An arginine on a loop of the target meets the binder's CDR-H3, hydrogen bonding to its backbone and resting against a leucine. The target is a nuclear transport factor 2 family protein from Pseudomonadota, and the binder is an antibody Fv, numbered sequentially along each chain. All structures here, and all verdicts on whether binding rises, falls or holds, are computed rather than measured.

The target sequence is: MDVTLDSIERETEAILAVERRRQHALIAVDLGALDALFAEDLVHVHSTGRVHDKTALLRHIERKRGFIAIERGALTIRIEGAFAVMTGPMRSLMREADGSTAWMPSFVTQVLRRDAHGWRFISFQLTVDREA

The starting design is: VH: QVQLQQSGPGLVKPSQTLSLTCAISGDSITSSSYSWNWIRQSPSRGLEWLGRIYYVRQWLNDYALSVKSRITINPDTSKNQFSLQLNSVTPEDTAVYYCARLVITGNLRIDIWGQGTLVTVSS VL: DIQMTQSPSSLSASVGDRVTITCRASQTVDNELAWYQQKPGKAPKLLIYAASNLQSGVPSRFSGSGSGTDFTLTISSLQPEDFATYYCQQLKDDYTFGQGTKVEIK

Computed backbone of the complex, before any changes:
């Protein structure tokens, strides 16, 4: 399929909007919104090394309900044809099993693919920042 | 306005299968905002969540450990209904059975209940 | 399995009284706690969710507080229509209910 990009600036803003919608949907546990934002071939790698496909991740999010807040630092976005690589800090306020809350600092690499319907996530990998 | 209407027999013999149906009006059983639940209430056990089904890309279920070996909850999307089957019943399964809608987008809560069906397990 | 213990099991109060009902979880449920009112012969009715959020259409004299393991439902000024049994429910795992608190009006 031939994908035509209008401009790098316009597509960069579209990618940032998709990331903001992902954050809101995670906090709200909005599974319908997440389903629309994730590609069918999504690979999600957790900080523990556990890997989920799209269906397993959506069930995990529904059951865990772990995100209270998400903050991002400066994001670097590189667009190569129909793909984009986005990297940058993520700091998550997490609900812990014992009822406490804790911030988890990390650095994230995300890959998106553009199709006729817009940008969708195809890969997510997070490394916990143990030196922060 | 969303309503849940229950149906099914009120008398079941021991060792047989308890079977109830819940019809949904004003909403779709495949909505990603909700799960569809069965709850029962008896004098000896109080209110007891039994299980749920919901649709996210496929049908998913969760069952309470106390009944997991005996319970099945099935959707019927063509009729916009879901069912409860509880196998091998005993008099301890005598209860008022409710179907219920549980919100799964955002904070979890049961916001709509069916009218309740008394099921007596007696020989 | 998270057990929910309500207290008291019953109470009697006069119209206008402040009524407090407690619910204790055997382990933390964060804020995943709902309160229901049930009148004889009727299904339960949602009052409070996420420990403190008032459900639409519920009178403001009802309020909830707490987090973790200890939760409270308060009726600031008891009305004759508040005669009912009240249940808490945790929604973190297996969605268990408390045993109920019956409120009787003197």
């Amino acid at each position: 399929m031939d994908v035509t990009l209008d401009s790098i600036e316009r597509e960069t803003e579209a990618i940032l909007a998709v990331e903001r919608r992902r954050q809101h949907a995670l906090i709200a546990v909005d599974l319908g919104a997440l389903d629309a934002l994730f590609a069918e071939d999504l690979v999600h790698v957790h900080s523990t090394g556990r890997v989920h496909d799209k269906t397993a991740l959506l069930r995990h999010i529904e059951r865990k309900r772990g995100f209270i807040a998400i903050e991002r630092g400066a994001l670097t976005i590189r667009i190569e044809g129909a793909f984009a690589v986005m990297t940058g800090p993520m700091r998550s306020l997490m609900r812990e099993a014992d009822g406490s809350t804790a911030w988890m600092p990390s650095f994230v690499t995300q890959v998106l693919r553009r199709d006729a319907h817009g940008w969708r996530f195809i890969s997510f990998q997070l490394t916990v920042d143990r030196e922060a | 306005q969303v309503q849940l209407q229950q149906s099914g027999p009120g008398l079941v013999k021991p060792s047989q299968t308890l079977s109830l149906t819940c019809a949904i009006s004003g909403d779709s059983i495949t909505s990603s905002s909700y799960s569809w639940n069965w709850i029962r209430q008896s004098p000896s056990r109080g209110l007891e969540w039994l299980g749920r089904i919901y649709y996210v890309r496929q049908w998913l279920n969760d069952y309470a450990l106390s009944v997991k070996s005996r319970i099945t909850i099935n959707p019927d999307t063509s009729k916009n209904q879901f069912s409860l089957q509880l196998n091998s019943v005993t008099p301890e399964d005598t209860a008022v059975y409710y179907c219920a809608r549980l919100v799964i987008t955002g904070n979890l809560r049961i916001d709509i209940w069916g009218q309740g069906t008394l099921v007596t397990v007696s020989s | 399995d998270i057990q929910m213990t309500q207290s008291p099991s019953s109470l009697s109060a006069s119209v206008g009284d402040r009524v407090t009902i407690t619910c204790r979880a055997s382990q933390t449920v964060d804020n995943e706690l709902a309160w229901y009112q049930q009148k004889p012969g009727k299904a339960p009715k949602l009052l409070i969710y996420a420990a403190s959020n008032l459900q639409s259409g519920v009178p403001s004299r009802f309020s909830g507080s707490g987090s973790g393991t200890d939760f409270t439902l308060t009726i600031s000024s008891l009305q004759p229509e508040d005669f009912a049994t009240y249940y808490c429910q945790q929604l973190k795992d297996d969605y268990t209910f408390g045993q109920g608190t019956k409120v009787e009006i003197k």

Binder residues carry VH or VL, while unprefixed residues, such as that arginine, Arg65, belong to the target.

Is it true that VL Asp30→Asn would impair recognition of the target? No, recognition is predicted to improve, and the replacement is kept. This CDR-L1 residue gives up its salt bridge with Arg95 but still lies against it, while VH Ser32 gains a hydrogen bond to the backbone of Gly32. The charge seems dispensable, though the local contacts do not explain the gain.

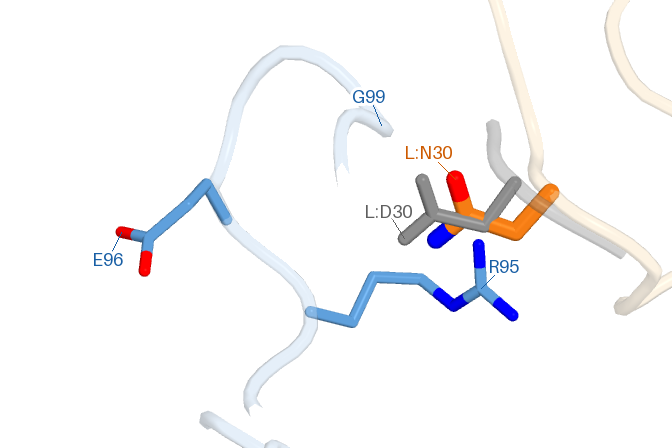
VL Asp30→Asn is shown near Arg95, Glu96 and Gly99, with the old side chain gray, the new one orange and target residues blue. In every panel, a dashed line is a polar contact in that particular model; the text goes by what most predictions agree on, which may be fewer bonds.

Does VH Gly106→Asn reduce affinity? Yes, predicted affinity falls sharply, so glycine stays. Its backbone, in CDR-H3, hydrogen bonds to Arg65 and the backbone of Ala28, whereas the variant cannot be placed reliably. So close an approach probably needs glycine's small size or flexibility.

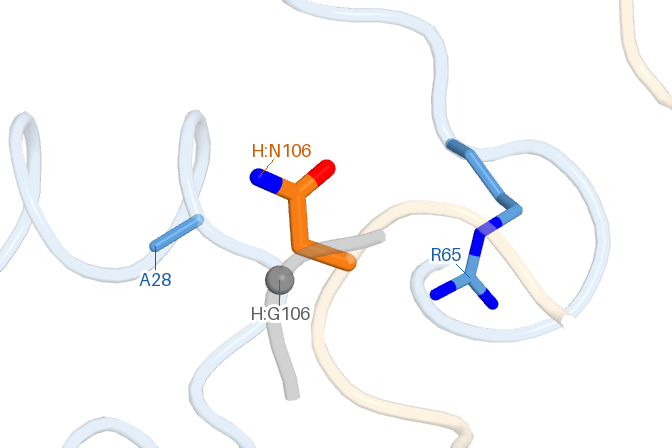
VH Gly106→Asn is shown with Ala28 and Arg65.

Does the VH Tyr54→Arg/VL Asn30→Gln variant bind more tightly than the best design so far? No, modelled binding is far weaker. Beforehand, VH Tyr54 in CDR-H2 grazes Leu31, Arg59 and Glu62, and VL Asn30 rests on Arg95; afterwards, no dependable pose emerges. Arg59 may repel the new arginine, but neither replacement is tested alone.

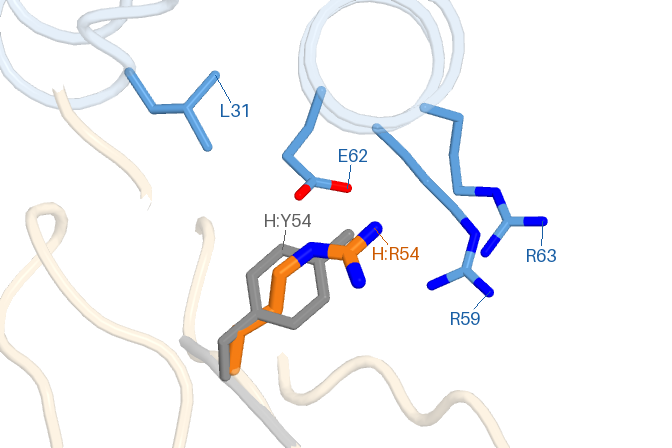
VH Tyr54→Arg is overlaid on the earlier pose beside Leu31, Arg59, Glu62 and Arg63.

Where does VH Arg57→Gln/VH Gln58→Tyr/VH Leu60→Ser/VH Asn61→Asp land relative to the best design so far? Far below it in predicted binding, with no convincing pose. In this stretch of CDR-H2, VH Arg57 pairs with Glu40, VH Gln58 touches Thr55, and VH Leu60 and the backbone of VH Asn61 hold Arg59. Removing a salt bridge and nonpolar packing together plausibly loosens the whole loop.

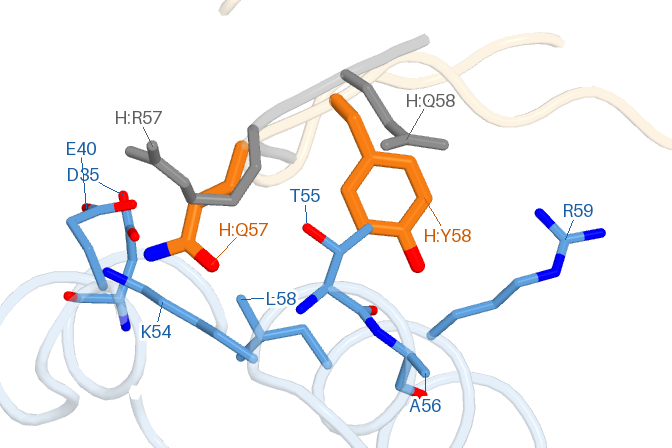
VH Arg57→Gln/VH Gln58→Tyr is overlaid on the earlier pose near Glu40, Lys54, Thr55 and Arg59.

What is the effect of VH Gln58→Glu/VH Thr105→Lys? It is favourable: computed binding improves, and both replacements carry forward. VH Glu58 touches Thr55 just as glutamine does. In CDR-H3, VH Lys105 keeps threonine's contact with Asp30 and adds a salt bridge to it. That charge pair is a plausible reason, although this trial cannot divide the credit.

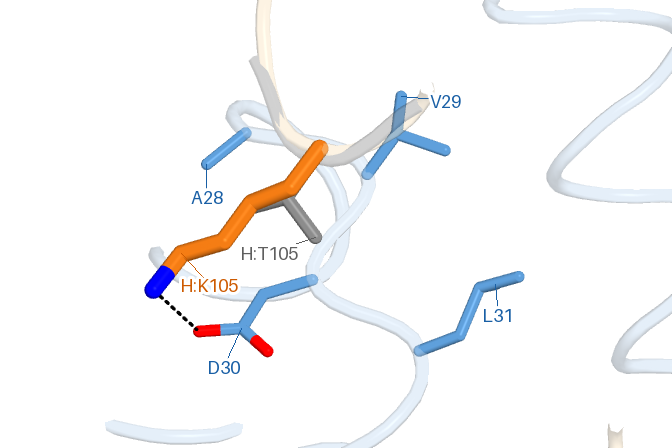
VH Thr105→Lys is shown with Ala28, Val29, Asp30 and Leu31.

Would VH Ser31→Asn/VH Tyr54→Phe/VL Glu32→Asp/VL Asn53→Thr impair recognition? No, recognition is expected to improve, and all four are kept. Without the hydroxyl, VH Phe54 settles against Glu62, which tyrosine only brushes, while VH Ile104 loses its contact there. The shorter VL Asp32 gives up a faint touch on Arg65, and VH 31 and VL 53 make no lasting contact either way. The ring may fit better, but the gain belongs to the group.

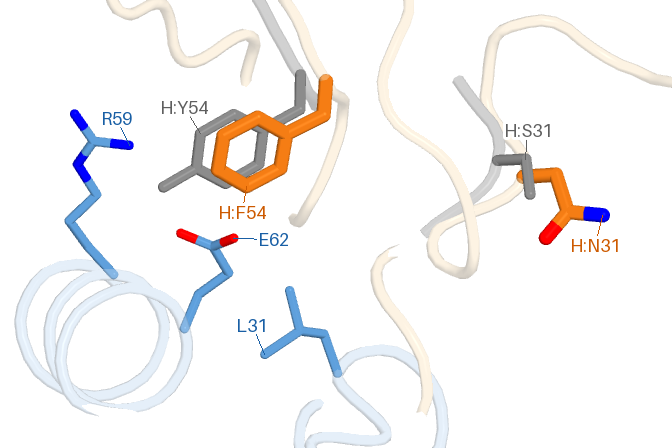
VH Tyr54→Phe/VH Ser31→Asn is shown with Leu31, Arg59 and Glu62.

Does VH Lys105→Thr/VL Asn30→Ser give tighter binding than the best design so far? No, binding is predicted to be weaker. Threonine still touches Asp30 and serine still touches Arg95, but the salt bridge to Asp30 is gone. Elsewhere, VL Thr28 reaches Gly99 and VH Arg57 leaves Leu58. The result fits a role for the lysine's charge.

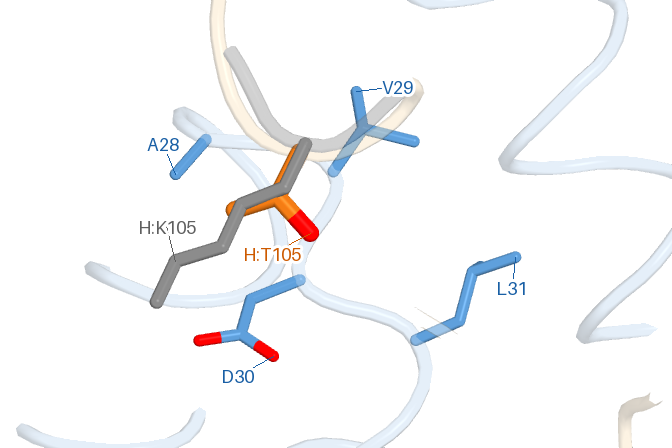
VH Lys105→Thr is shown beside Ala28, Val29, Asp30 and Leu31.

Where does VH Lys105→His stand against the best design so far? Far below it, by prediction. The binder shifts, and histidine meets Arg20 and, through a backbone hydrogen bond, Gln23 instead of Asp30. VH Arg57 also loses Leu58, and VH Asp62 its salt bridge with Arg63. Shorter and mostly neutral, histidine is probably a poor partner for the aspartate.

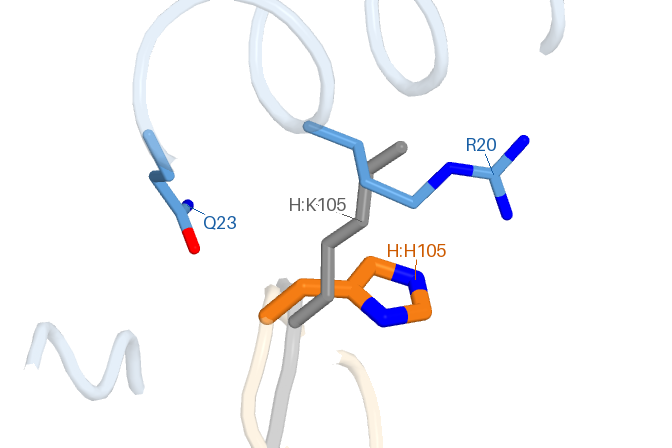
VH Lys105→His is shown near Arg20 and Gln23, with the old binder laid onto the new pose.

How does VH Arg57→Leu affect binding? Unfavourably: modelled binding suffers. Leucine lies against Lys54, Thr55 and Leu58, but forfeits arginine's salt bridge with Glu40, hydrogen bond to Thr55 and contact with Asp35. These interactions apparently outweigh the cost of placing a positive charge near Lys54.

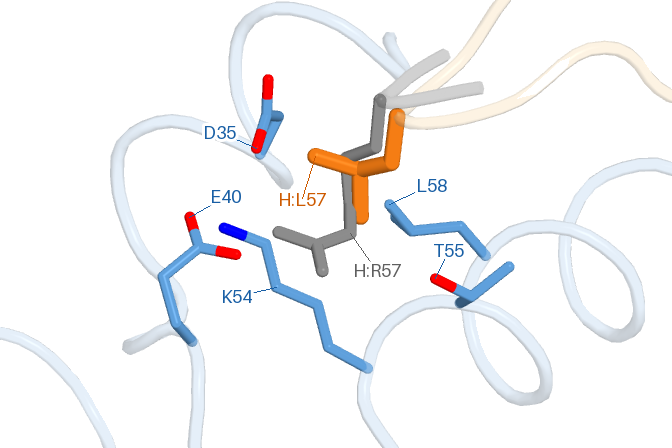
VH Arg57→Leu is shown among Asp35, Glu40, Lys54, Thr55 and Leu58.

Is it true that VH Lys105→His/VL Lys92→Arg would impair recognition? Yes, recognition is predicted to suffer. Here histidine sits against Ala28 and Asp30, without a salt bridge. In CDR-L3, VL Arg92 only skims Glu96 and Ala97, losing lysine's hydrogen bond to the Ala97 backbone. The contacts do not establish why the drop is smaller than with histidine alone.

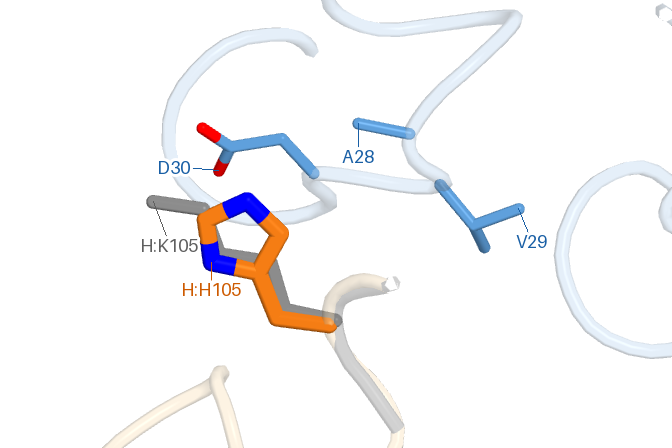
VH Lys105→His is shown with Ala28, Val29 and Asp30.

Does VH Ile104→Arg lower affinity? Yes, computed affinity decreases. This CDR-H3 position keeps its backbone hydrogen bond to Arg65 and even gains contact with Leu31 and a salt bridge with Glu62. However, the new charge lies close to Arg65, VH Val56 and VH Arg57 lose Leu58, and VH Glu58 loses Thr55. Repulsion and disturbed CDR-H2 packing seem to cost more than the bridge earns.

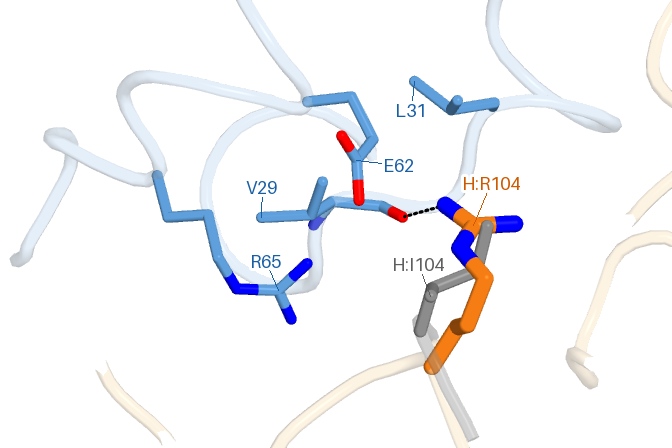
VH Ile104→Arg is shown with Val29, Leu31, Glu62 and Arg65.

Does VH Lys105→Ser/VH Leu108→Arg hold the target more tightly than the best design so far? No, the predicted hold is weaker. Serine hardly reaches Asp30 and cannot form a salt bridge. VH Arg108 bonds to both the side chain and backbone of Glu62, but sets a positive charge against Arg65, where leucine is neutral. VH Ile104 gains Leu31 and Glu62, while VH Arg57 loses Leu58. Again, new contacts with Glu62 appear insufficient compensation.

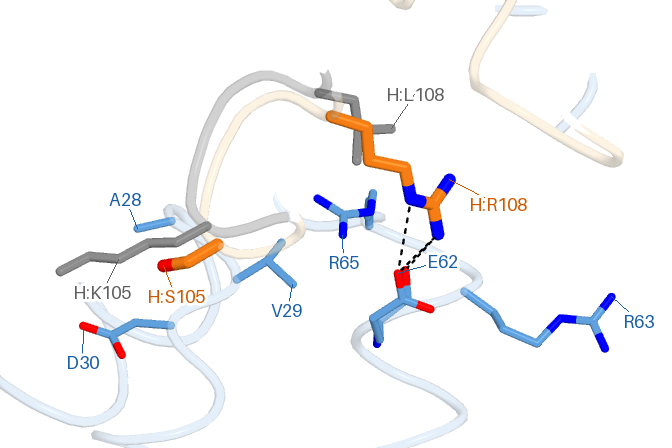
VH Lys105→Ser/VH Leu108→Arg is shown near Asp30, Glu62, Arg63 and Arg65.

Where does VH Arg52→Ile/VH Ile104→Val/VH Leu108→Ser/VL Asn30→Ser sit relative to the best design so far? Far below it in modelled binding, with no trustworthy pose. Isoleucine cannot reproduce the salt bridge from VH Arg52 in CDR-H2 to Glu62, and the other replacements shrink residues that meet Arg65 or Arg95. Any of these could contribute.

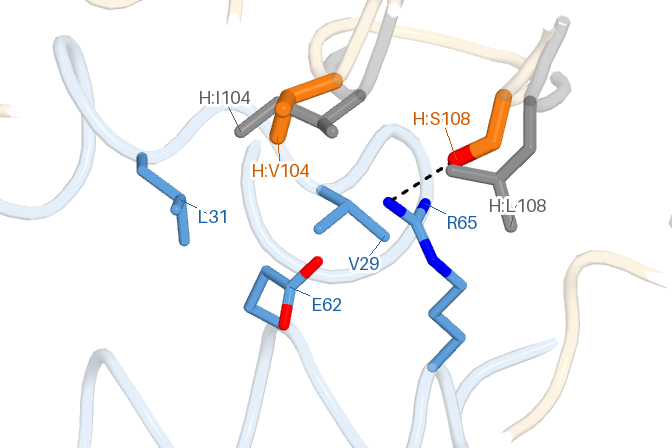
VH Ile104→Val/VH Leu108→Ser is shown with Val29, Leu31, Glu62 and Arg65.

What does VH Leu60→Val/VH Ile104→Tyr do to binding? The predicted effect is strongly unfavourable, and the binder's placement becomes uncertain. Valine may fall short of Arg59, which leucine touches, and tyrosine may crowd the spot where the VH Ile104 backbone bonds to Arg65. Without a pose, both ideas remain guesses.

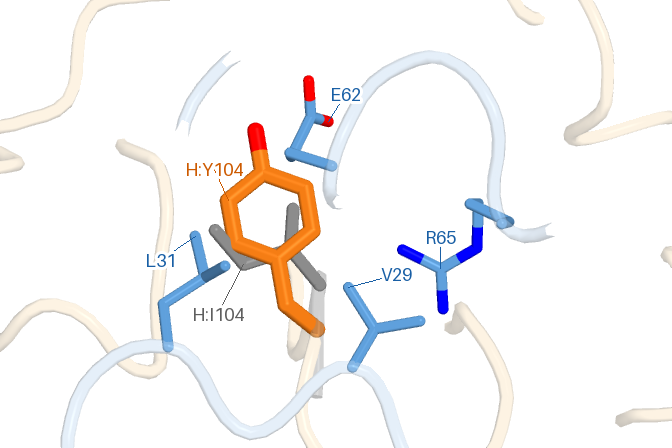
VH Ile104→Tyr is shown beside Val29, Leu31, Glu62 and Arg65.

Would VH Lys105→Leu/VL Asn30→Ser impair recognition? Yes, the expected loss is large. Leucine touches Asp30 without answering its charge, and serine only brushes Arg95 and Gly99; a new salt bridge from VL Asp93 to Arg63 does not make up the difference. The same serine fares less badly alongside VH Thr105, suggesting that a purely nonpolar side chain suits Asp30 especially poorly.

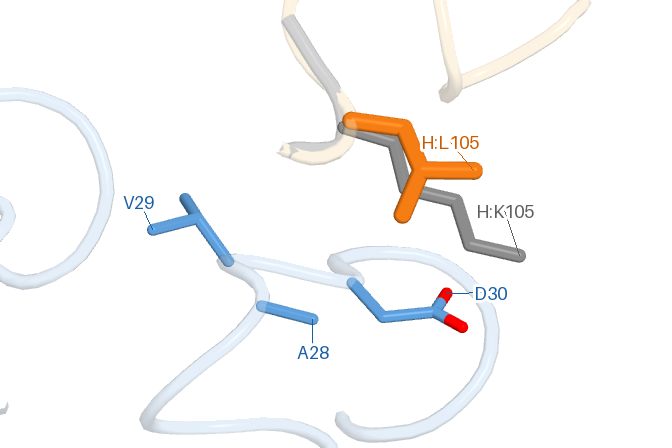
VH Lys105→Leu is shown with Ala28, Val29 and Asp30.

Does VH Arg57→Gln/VH Lys105→Met/VH Leu108→Asp/VL Asn30→Glu reduce affinity? Yes, predicted affinity drops steeply, and no reliable pose is found. The replacements remove the positive partners of Glu40 and Asp30 and put acids where neutral residues rest on Arg65 and Arg95. The lost salt bridges are likely contributors, though no single cause is isolated.

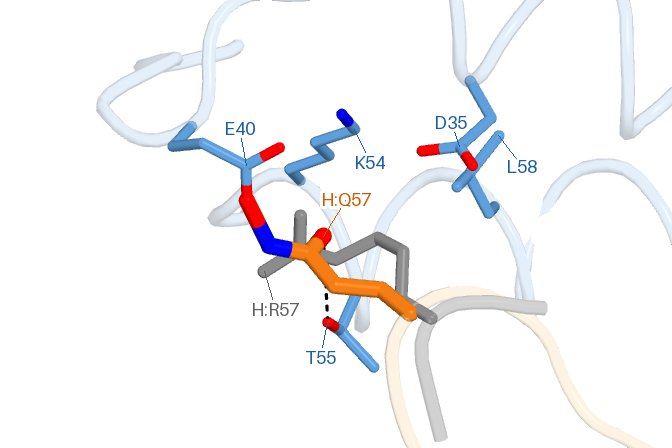
VH Arg57→Gln is shown among Asp35, Glu40, Lys54, Thr55 and Leu58.

The best design overall comes from the sixth trial and is predicted to bind far better than the start, with a confidently modelled interface. It carries VH Ser31→Asn/VH Tyr54→Phe/VH Gln58→Glu/VH Thr105→Lys/VL Asp30→Asn/VL Glu32→Asp/VL Asn53→Thr.

Its sequence is: VH: QVQLQQSGPGLVKPSQTLSLTCAISGDSITNSSYSWNWIRQSPSRGLEWLGRIFYVREWLNDYALSVKSRITINPDTSKNQFSLQLNSVTPEDTAVYYCARLVIKGNLRIDIWGQGTLVTVSS VL: DIQMTQSPSSLSASVGDRVTITCRASQTVNNDLAWYQQKPGKAPKLLIYAASTLQSGVPSRFSGSGSGTDFTLTISSLQPEDFATYYCQQLKDDYTFGQGTKVEIK

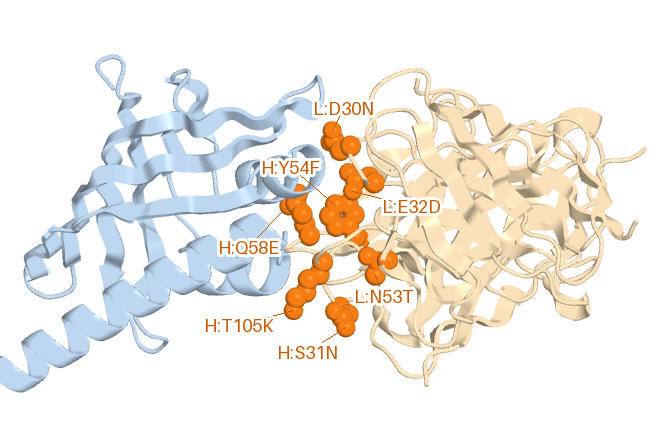
The whole final complex shows the target in pale blue, the binder in pale orange and the side chains that differ from the start as orange spheres.

What, then, does this target want? The predictions favour an interface carried by CDR-H2 and CDR-H3, with long positive side chains meeting the target's acids: VH Lys105 at Asp30, VH Arg57 at Glu40 and, less directly tested, VH Arg52 at Glu62. Around Arg65 they favour glycine at VH 106 and aliphatic residues at VH 104 and VH 108, and beside Arg95, a neutral asparagine at VL 30. Phenylalanine at VH 54, leucine at VH 60 and lysine at VL 92 have support only from combined replacements. The predictions argue against neutral residues at VH 57 or VH 105, added bulk at VH 106, and positive charge next to Arg65, even when it brings a new salt bridge.